Researcher: An arginine juts from a helix of the bacterial transcriptional activator HlyU, one turn from a glutamate. Our binder, an antibody Fv, is modelled over that site.

The target is: MPYLKGAPMNLQEMEKNSAKAVVLLKAMANERRLQILCMLLDNELSVGELSSRLELSQSALSQHLAWLRRDGLVNTRKEAQTVFYTLSSTEVKAMIELLHRLYCQANQ

The starting Fv is: VH: QVQLQQWGAGLLKPSETLSLTCAVYGGSLFARLLSWIRQPPGKGLEWIGEILLGVKPLYNPSLKSRVTMSVDTSKNQFSLKVSSVTAADTAVYFCARNRKNKRAMGVWGKGTTVTVSS VL: QSVLTQPPSASGTPGQRVSISCSGSSSNIGGNDVWWYQQLPGTAPKLLIFRNNERPSGVPDRFSGSKSGTSASLAISGLRSEDEADYYCAALDSSTYAIVFGTGTKVTVL

Co-folded model of the target and the binder:
Amino acid sequence: MPYLKGAPMNLQEMEKNSAKAVVLLKAMANERRLQILCMLLDNELSVGELSSRLELSQSALSQHLAWLRRDGLVNTRKEAQTVFYTLSSTEVKAMIELLHRLYCQANQ
Amino acid sequence: QVQLQQWGAGLLKPSETLSLTCAVYGGSLFARLLSWIRQPPGKGLEWIGEILLGVKPLYNPSLKSRVTMSVDTSKNQFSLKVSSVTAADTAVYFCARNRKNKRAMGVWGKGTTVTVSS
Amino acid sequence: QSVLTQPPSASGTPGQRVSISCSGSSSNIGGNDVWWYQQLPGTAPKLLIFRNNERPSGVPDRFSGSKSGTSASLAISGLRSEDEADYYCAALDSSTYAIVFGTGTKVTVL
């Protein structure tokens, strides 16, 4: 568990931080949602762009995106009738970068 | 400062395969849109395609049957192949990488002139 | 292939304002951001405008972009001799998910 400047984290803070971590981990615990998050790491992509690159039905994609929006992991921007997605969570960015280091660099 | 350096064969005969490589210096290929664009002599820009690691590449529909793009993560490089070339494929070919969190191609290579003899 | 339509040329004298139009369709400019690229003779394109009207750092504020419906425009105010170049608009086309470029406009400084 992470360390705080100058003082140990109390039990109430640990419980709140654990709950936030569980929400993030549950959102990431799906191969398709993990793919979506990886695509959005440093990119802004529309629903159509995500659909065209993933072999995933529009309805399944919409459900995954709704989950990610509900948990505050992504932001949206509307241009005319097109909705664009970006990541909003620094924690998700850090987790994706860690997984890349552990699995993609190690599997060379 | 991110730089793209590109190379490949500059003179081809009809039916050969064009092969170009682009190396990224001072930045990463990870989680970025990596593109190839071409410009025939005296003409405008034509997008060839783009690749994002771990997902299906997207190609210009008019070229899709002849184009393959790939990434070599160990060398921080990405590549373009165009099969069955004709004189119509004569162009300057550019590689590019998107701006962070933008679709726009923010960093470009200097270009490689490819000539297909008639 | 889909292409965005631009006038082939535009010209002005130093200090003048030059505007370049870019005409597309509902599947590209109508639904997606417009970018503009400057290409100096013998060089690679350089990003000039993104998200219709935003400038990357280092691009002077005399370059401005706008979008209305299925059309976009680049304006160069205070025209300078170094602005003599080719200019291309670009947008994603949602029917193909390909990037489409404009036909290009050569700006000449008289």
């Amino acid at each position: 568990m992470p360390y705080l400047k100058g003082a140990p984290m109390n039990l109430q803070e640990m419980e709140k931080n654990s709950a936030k971590a569980v929400v993030l981990l549950k959102a990431m615990a799906n191969e398709r949602r993990l793919q979506i998050l990886c695509m959005l790491l440093d990119n802004e992509l529309s629903v159509g762009e995500l659909s065209s690159r993933l072999e995933l039905s529009q309805s399944a994609l919409s459900q995954h995106l709704a989950w990610l929006r509900r948990d505050g992991l992504v932001n949206t921007r509307k241009e005319a009738q097109t909705v664009f997605y970006t990541l909003s969570s620094t924690e998700v960015k850090a987790m994706i970068e860690l997984l890349h280091r552990l699995y993609c660099q190690a599997n060379q | 400062q991110v730089q793209l350096q590109q190379w490949g064969a500059g003179l081809l005969k009809p039916s050969e395969t064009l092969s170009l490589t682009c190396a990224v210096y001072g930045g990463s290929l990870f989680a970025r849109l990596l593109s190839w664009i071409r410009q025939p002599p005296g003409k405008g820009l034509e997008w060839i395609g783009e690749i994002l690691l771990g997902v299906k590449p997207l190609y210009n529909p008019s070229l899709k049957s002849r184009v393959t793009m790939s990434v070599d993560t160990s060398k921080n490089q990405f590549s373009l192949k165009v099969s069955s070339v004709t004189a119509a494929d004569t162009a300057v070919y550019f590689c590019a990488r998107n701006r962070k969190n933008k679709r726009a191609m923010g960093v470009w290579g200097k270009g490689t002139t490819v000539t297909v003899s008639s | 292939q889909s292409v965005l339509t631009q006038p082939p040329s535009a010209s002005g004298t130093p200090g003048q304002r030059v505007s370049i139009s870019c005409s597309g369709s509902s599947s590209n400019i109508g639904g997606n951001d417009v970018w503009w690229y400057q290409q100096l003779p013998g060089t690679a394109p350089k990003l000039l405008i993104f998200r219709n009207n935003e400038r990357p750092s280092g691009v002077p504020d005399r370059f401005s972009g706008s979008k209305s419906g299925t059309s976009a425009s680049l304006a160069i105010s205070g025209l300078r001799s170094e602005d003599e170049a080719d200019y291309y608009c670009a947008a994603l086309d949602s029917s193909t998910y390909a990037i489409v470029f404009g036909t290009g406009t050569k700006v000449t400084v008289l």

Modeller: The structures are computed, so every effect on binding is a prediction rather than a measurement. Numbering runs sequentially along each chain. Binder residues carry VH or VL; the others are HlyU's.

Researcher: VH A31, in CDR-H1, touches L41 and hydrogen-bonds to N43 through its backbone. If VH A31Y is the only difference, does binding stay the same?

Modeller: No, it is predicted to increase, and this mutant becomes the working design. Tyrosine keeps those contacts, reaches C38, I96 and H100, and hydrogen-bonds to H100. It probably fills a largely hydrophobic patch that alanine cannot span.

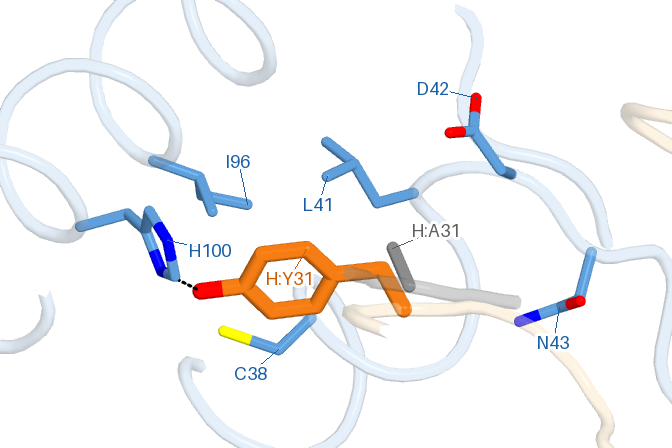
VH A31Y near C38, L41, I96 and H100, with the old side chain gray, the new orange and target residues blue. In every panel, a dashed line is a polar contact in that particular model; the text goes by what most predictions agree on, which may be fewer bonds.

Researcher: VH N98, in CDR-H3, hydrogen-bonds to N43 and the D42 backbone. Say we introduce VH N98D: gain, loss or no real change?

Modeller: A predicted loss. Aspartate only grazes N43. It cannot donate hydrogen bonds as the amide does, and its charge probably sits poorly near D42.

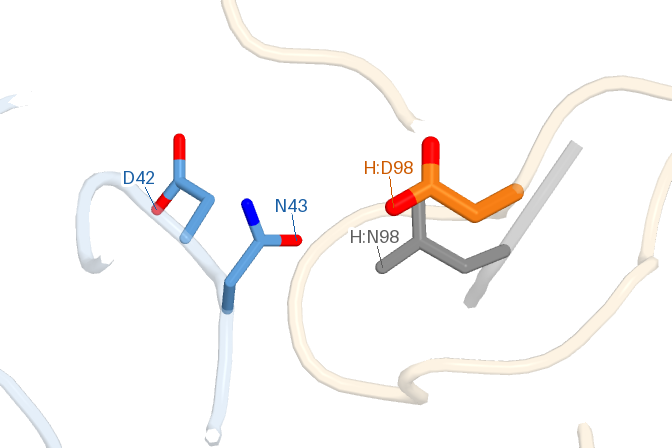
VH N98D beside D42 and N43.

Researcher: VH R103, in CDR-H3, salt-bridges E49 but lies near the positive R53. What does VH R103T do to affinity?

Modeller: It reduces predicted affinity. Threonine makes no lasting contact, suggesting the bridge is worth more than any relief from repulsion.

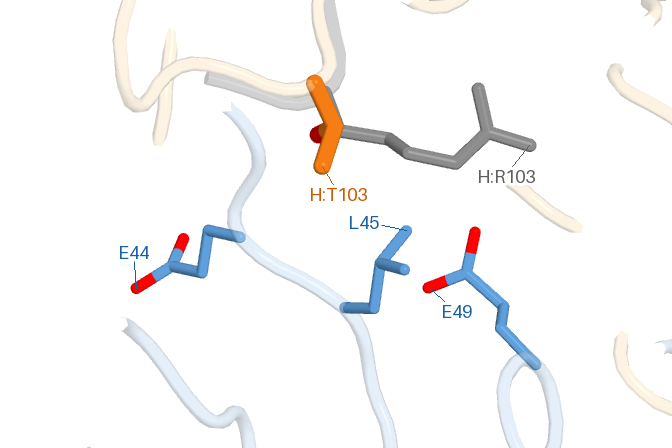
VH R103T with E44, L45 and E49.

Researcher: VL G31, in CDR-L1, makes a backbone hydrogen bond to T82. Say what VL G31S does to the interaction.

Modeller: It tightens the modelled interaction and joins the working design. Serine makes the same bond, so contacts don't explain the gain. Replacing glycine may steady the loop.

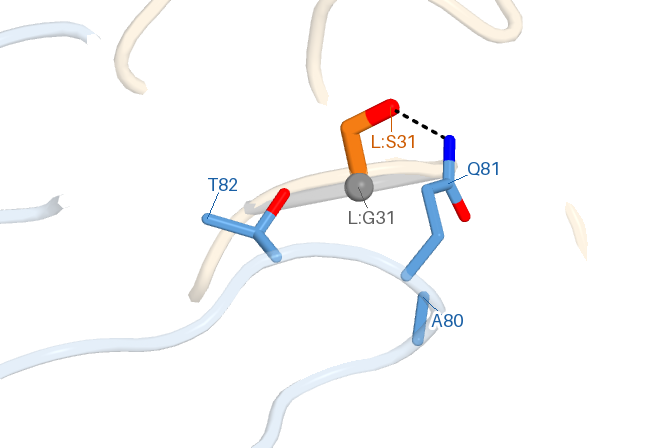
VL G31S beside A80, Q81 and T82.

Researcher: VL Y97, in CDR-L3, lies against G48, E49 and S52. True or false: VL Y97R weakens binding.

Modeller: True, predicted binding is far weaker. Arginine retains only S52. A flat ring probably covers the helix surface at G48 much better than a flexible, charged chain.

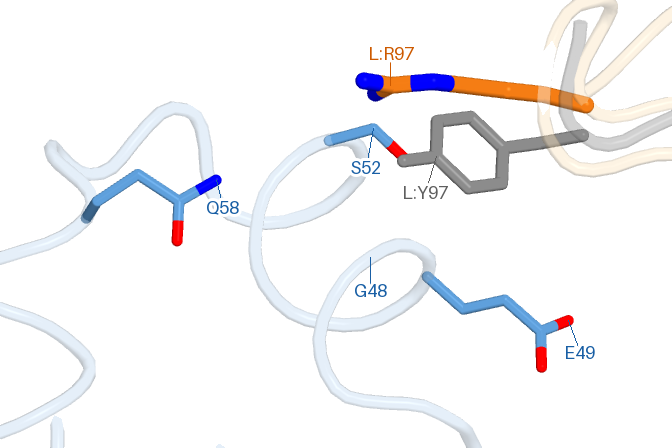
VL Y97R with G48, E49 and S52.

Researcher: VH L33, in CDR-H1, touches N43 and L45. With VH L33F as the only difference, is binding unchanged?

Modeller: No, it is expected to decrease. Phenylalanine keeps both contacts and reaches R53, but VH K56 loses its hold on that arginine. The larger ring may disturb its neighbours.

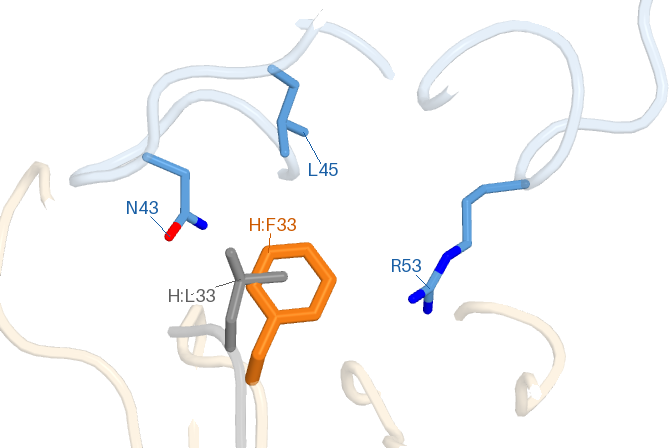
VH L33F among N43, L45 and R53.

Researcher: VL S31 has that backbone bond to T82. Suppose we make VL S31R: gain, loss or no real change?

Modeller: No real change is predicted, so serine stays. The bond persists, consistent with the backbone mattering more here than which side chain replaces glycine.

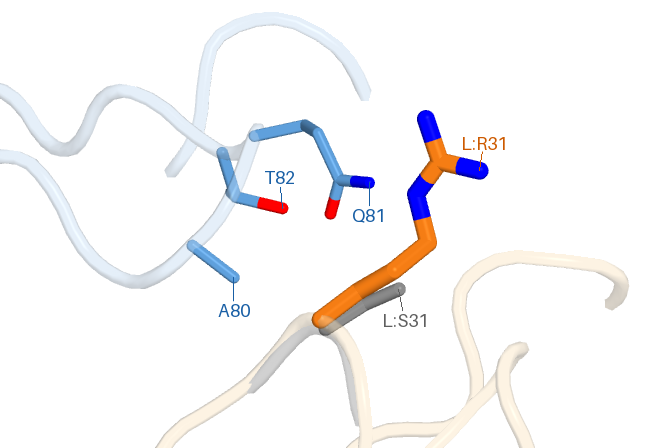
VL S31R beside A80, Q81 and T82.

Researcher: Back at VH R103, which pairs with E49, what does VH R103L do to affinity?

Modeller: Computed affinity falls. Leucine finds no stable partner, and VH N101 loses its backbone bond to D42. As with threonine, the missing salt bridge is the likely cost.

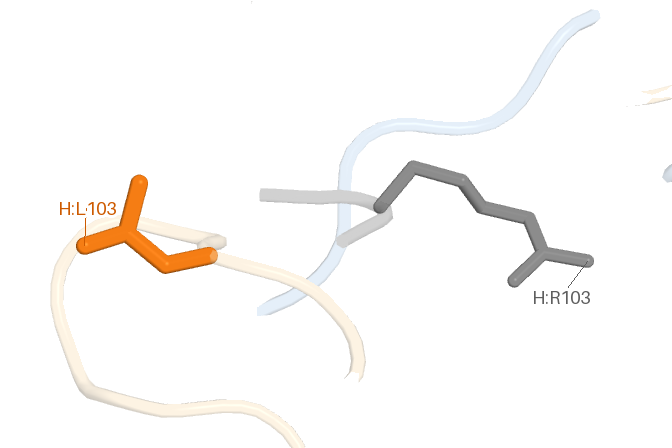
VH R103L, with the old binder laid onto the new pose and no target residue close enough to draw.

Researcher: VH E50, in CDR-H2, salt-bridges the helix arginine, R53. Say what VH E50R does to the interaction.

Modeller: It greatly loosens the predicted interaction. The mutant's pose is too uncertain to read contacts from, but facing R53 with another positive charge plausibly turns attraction into repulsion.

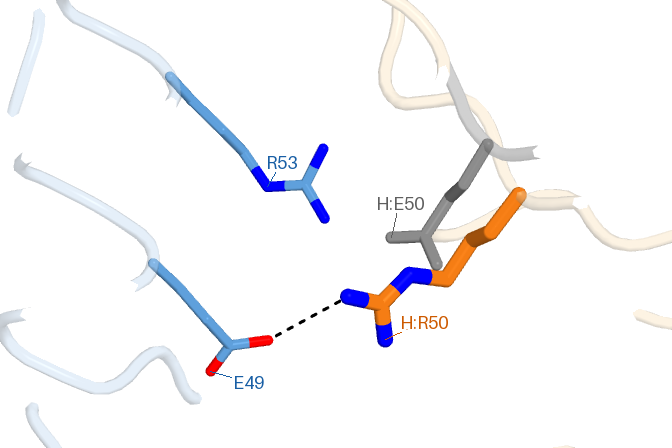
VH E50R with E49 and R53.

Researcher: VL N52, in CDR-L2, hydrogen-bonds to E79. True or false: VL N52Q makes a weaker binder.

Modeller: False; predicted binding barely shifts, and asparagine stays. Glutamine makes the same bond, so either amide length seems to fit.

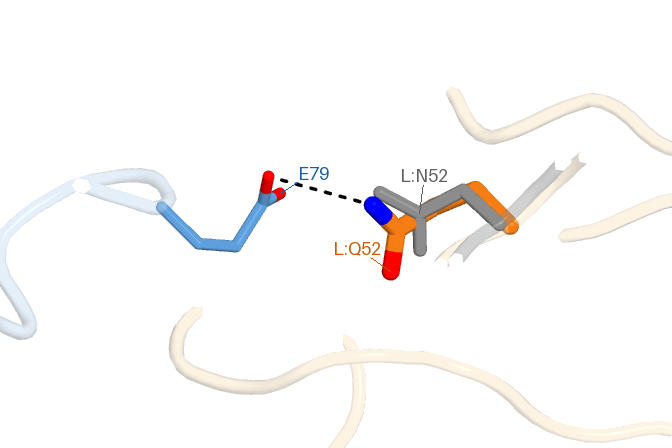
VL N52Q beside E79.

Researcher: VH L58, in CDR-H2, rests against R53. If only VH L58N differs, does binding remain the same?

Modeller: Yes, about the same in the prediction, and leucine stays. Asparagine hardly reaches R53, while VH E50 packs against it. Leucine's contact may be minor or compensated.

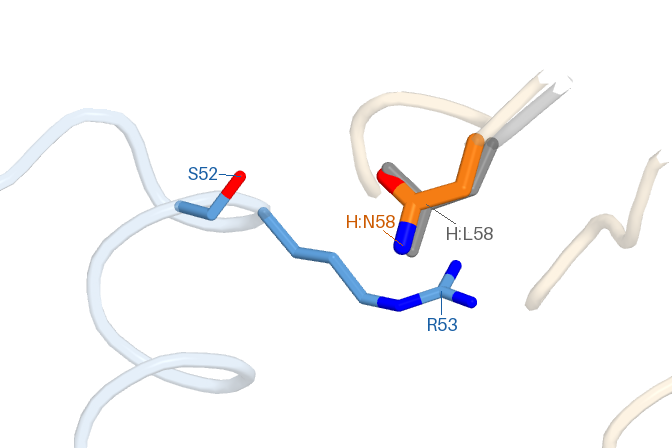
VH L58N near S52 and R53.

Researcher: VL D33, in CDR-L1, salt-bridges R77 but sits near the acidic E44 and E79. Say we introduce VL D33N: gain, loss or neither?

Modeller: A large predicted loss. Asparagine hydrogen-bonds to R77 and touches F84, but these apparently cannot replace the charge pair, even with the nearby repulsion gone.

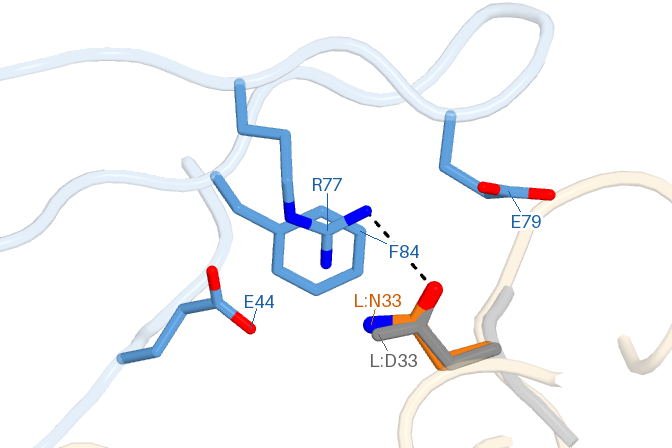
VL D33N among E44, R77, E79 and F84.

Researcher: VH R99, in CDR-H3, only brushes D42. What does VH R99H do to affinity?

Modeller: It leaves predicted affinity essentially alone and is not kept. Histidine is just as marginal, so this side chain probably contributes little.

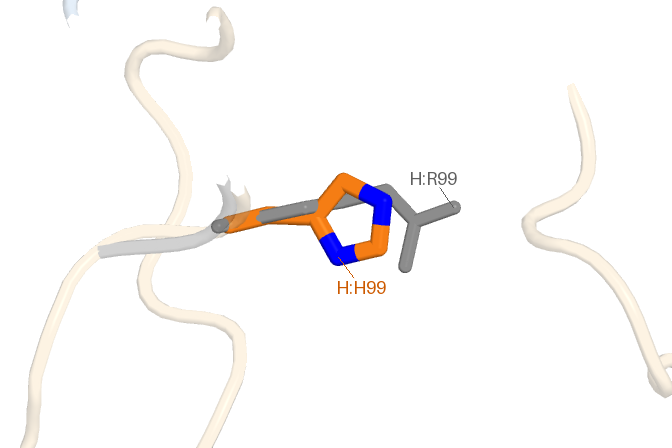
VH R99H, with no target residue near enough to draw.

Researcher: VH R32, in CDR-H1, lies against D42. Say what VH R32Y does to the interaction.

Modeller: It loosens the modelled interaction sharply. Tyrosine still touches D42 and even hydrogen-bonds to it, but VH Y31 loses its bond to H100, and VH K56 a backbone bond to R53. Those losses, and removing a positive charge beside D42, may explain it.

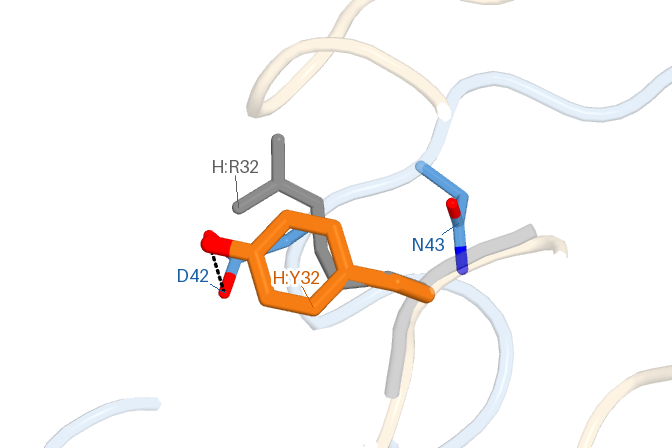
VH R32Y beside D42 and N43.

Researcher: VL S26, in CDR-L1, has no consistent target contact. True or false: VL S26H weakens binding.

Modeller: False; computed binding hardly moves, and serine stays. Histidine finds no partner either, presumably because the position is peripheral.

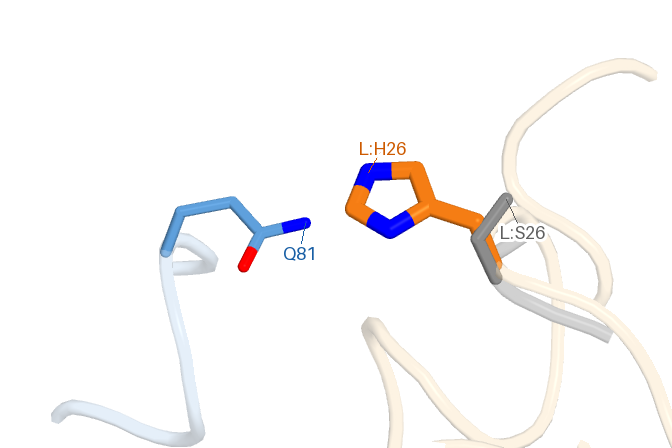
VL S26H with Q81.

Researcher: VL R51, in CDR-L2, salt-bridges E44 while pressing against the positive R77. With VL R51H alone, does binding stay the same?

Modeller: No, it is predicted to increase, and the edit enters the working design. Histidine hydrogen-bonds to both E44 and R77 and still rests on R77. Relieving repulsion probably outweighs losing the bridge and some VH K56 contacts.

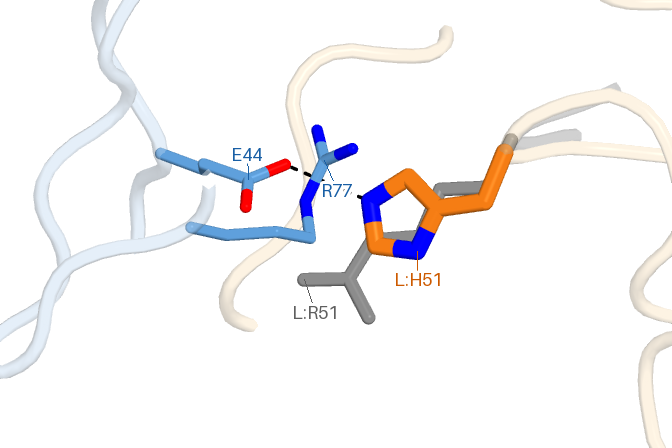
VL R51H with E44 and R77.

Researcher: VH V55, in CDR-H2, touches M39 and R53. Suppose we make VH V55L: gain, loss or no real change?

Modeller: No real change is expected, so valine stays. Leucine touches the same pair, and its extra carbon seems to add nothing.

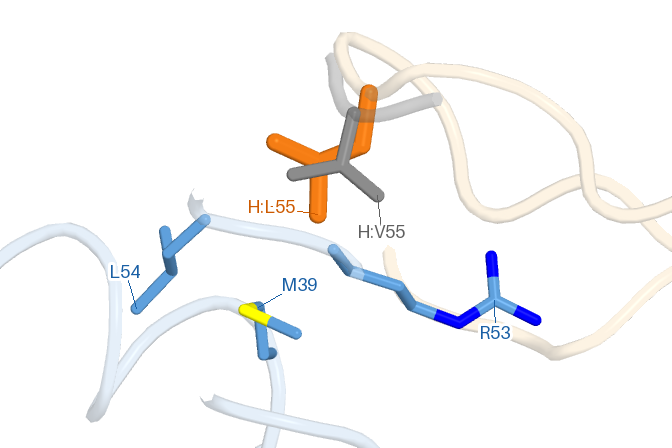
VH V55L near M39, R53 and L54.

Researcher: VH N98 still bonds to N43 and the D42 backbone. True or false: VH N98H makes a weaker binder.

Modeller: True, far weaker by prediction. Histidine holds no steady contact, and VH L33 loses L45. Together with the aspartate result, this suggests the position needs asparagine's size and bonding geometry.

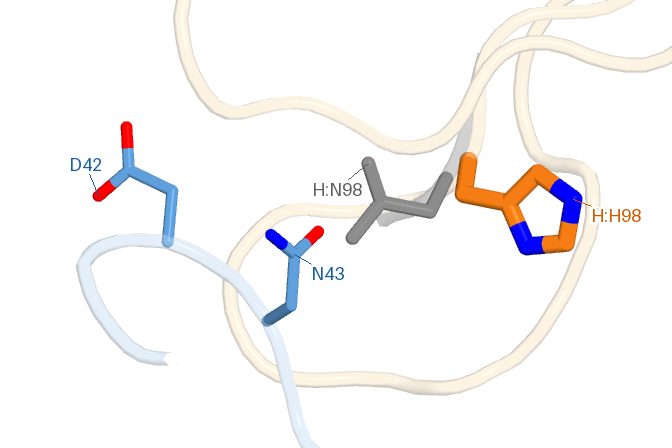
VH N98H beside D42 and N43.

Researcher: Which design ranks highest overall?

Modeller: The one carrying VH A31Y and VL G31S/R51H. It is predicted to bind far better than the start, with a confidently modelled interface.

Its sequence is: VH: QVQLQQWGAGLLKPSETLSLTCAVYGGSLFYRLLSWIRQPPGKGLEWIGEILLGVKPLYNPSLKSRVTMSVDTSKNQFSLKVSSVTAADTAVYFCARNRKNKRAMGVWGKGTTVTVSS VL: QSVLTQPPSASGTPGQRVSISCSGSSSNIGSNDVWWYQQLPGTAPKLLIFHNNERPSGVPDRFSGSKSGTSASLAISGLRSEDEADYYCAALDSSTYAIVFGTGTKVTVL

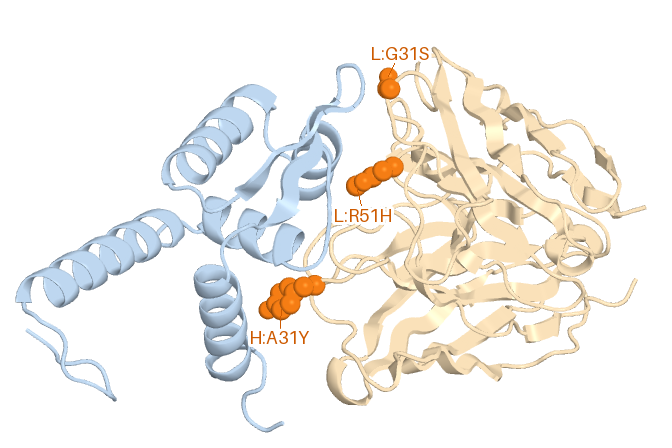
The final complex, with HlyU pale blue, the Fv pale orange and side chains that differ from the start as orange spheres.

Researcher: What does this target want from a binder?

Modeller: The predictions favor matched charges: acids at VH 50 and VL 33 for R53 and R77, and arginine at VH 103 for E49. They favor tyrosines at VH 31, over C38, L41, I96 and H100, and at VL 97, over G48, E49 and S52. The loop from D42 to L45 suits arginine at VH 32, leucine at VH 33 and asparagine at VH 98. Between E44 and R77, VL 51 does better with a hydrogen-bonding histidine than with arginine, and VL 31 prefers serine or arginine to glycine.

VH 55, 58 and 99 and VL 26 and 52 tolerate the edits tried. The predictions argue against neutralizing or reversing those three matched charges, giving up either tyrosine, or placing rings at VH 32, 33 or 98.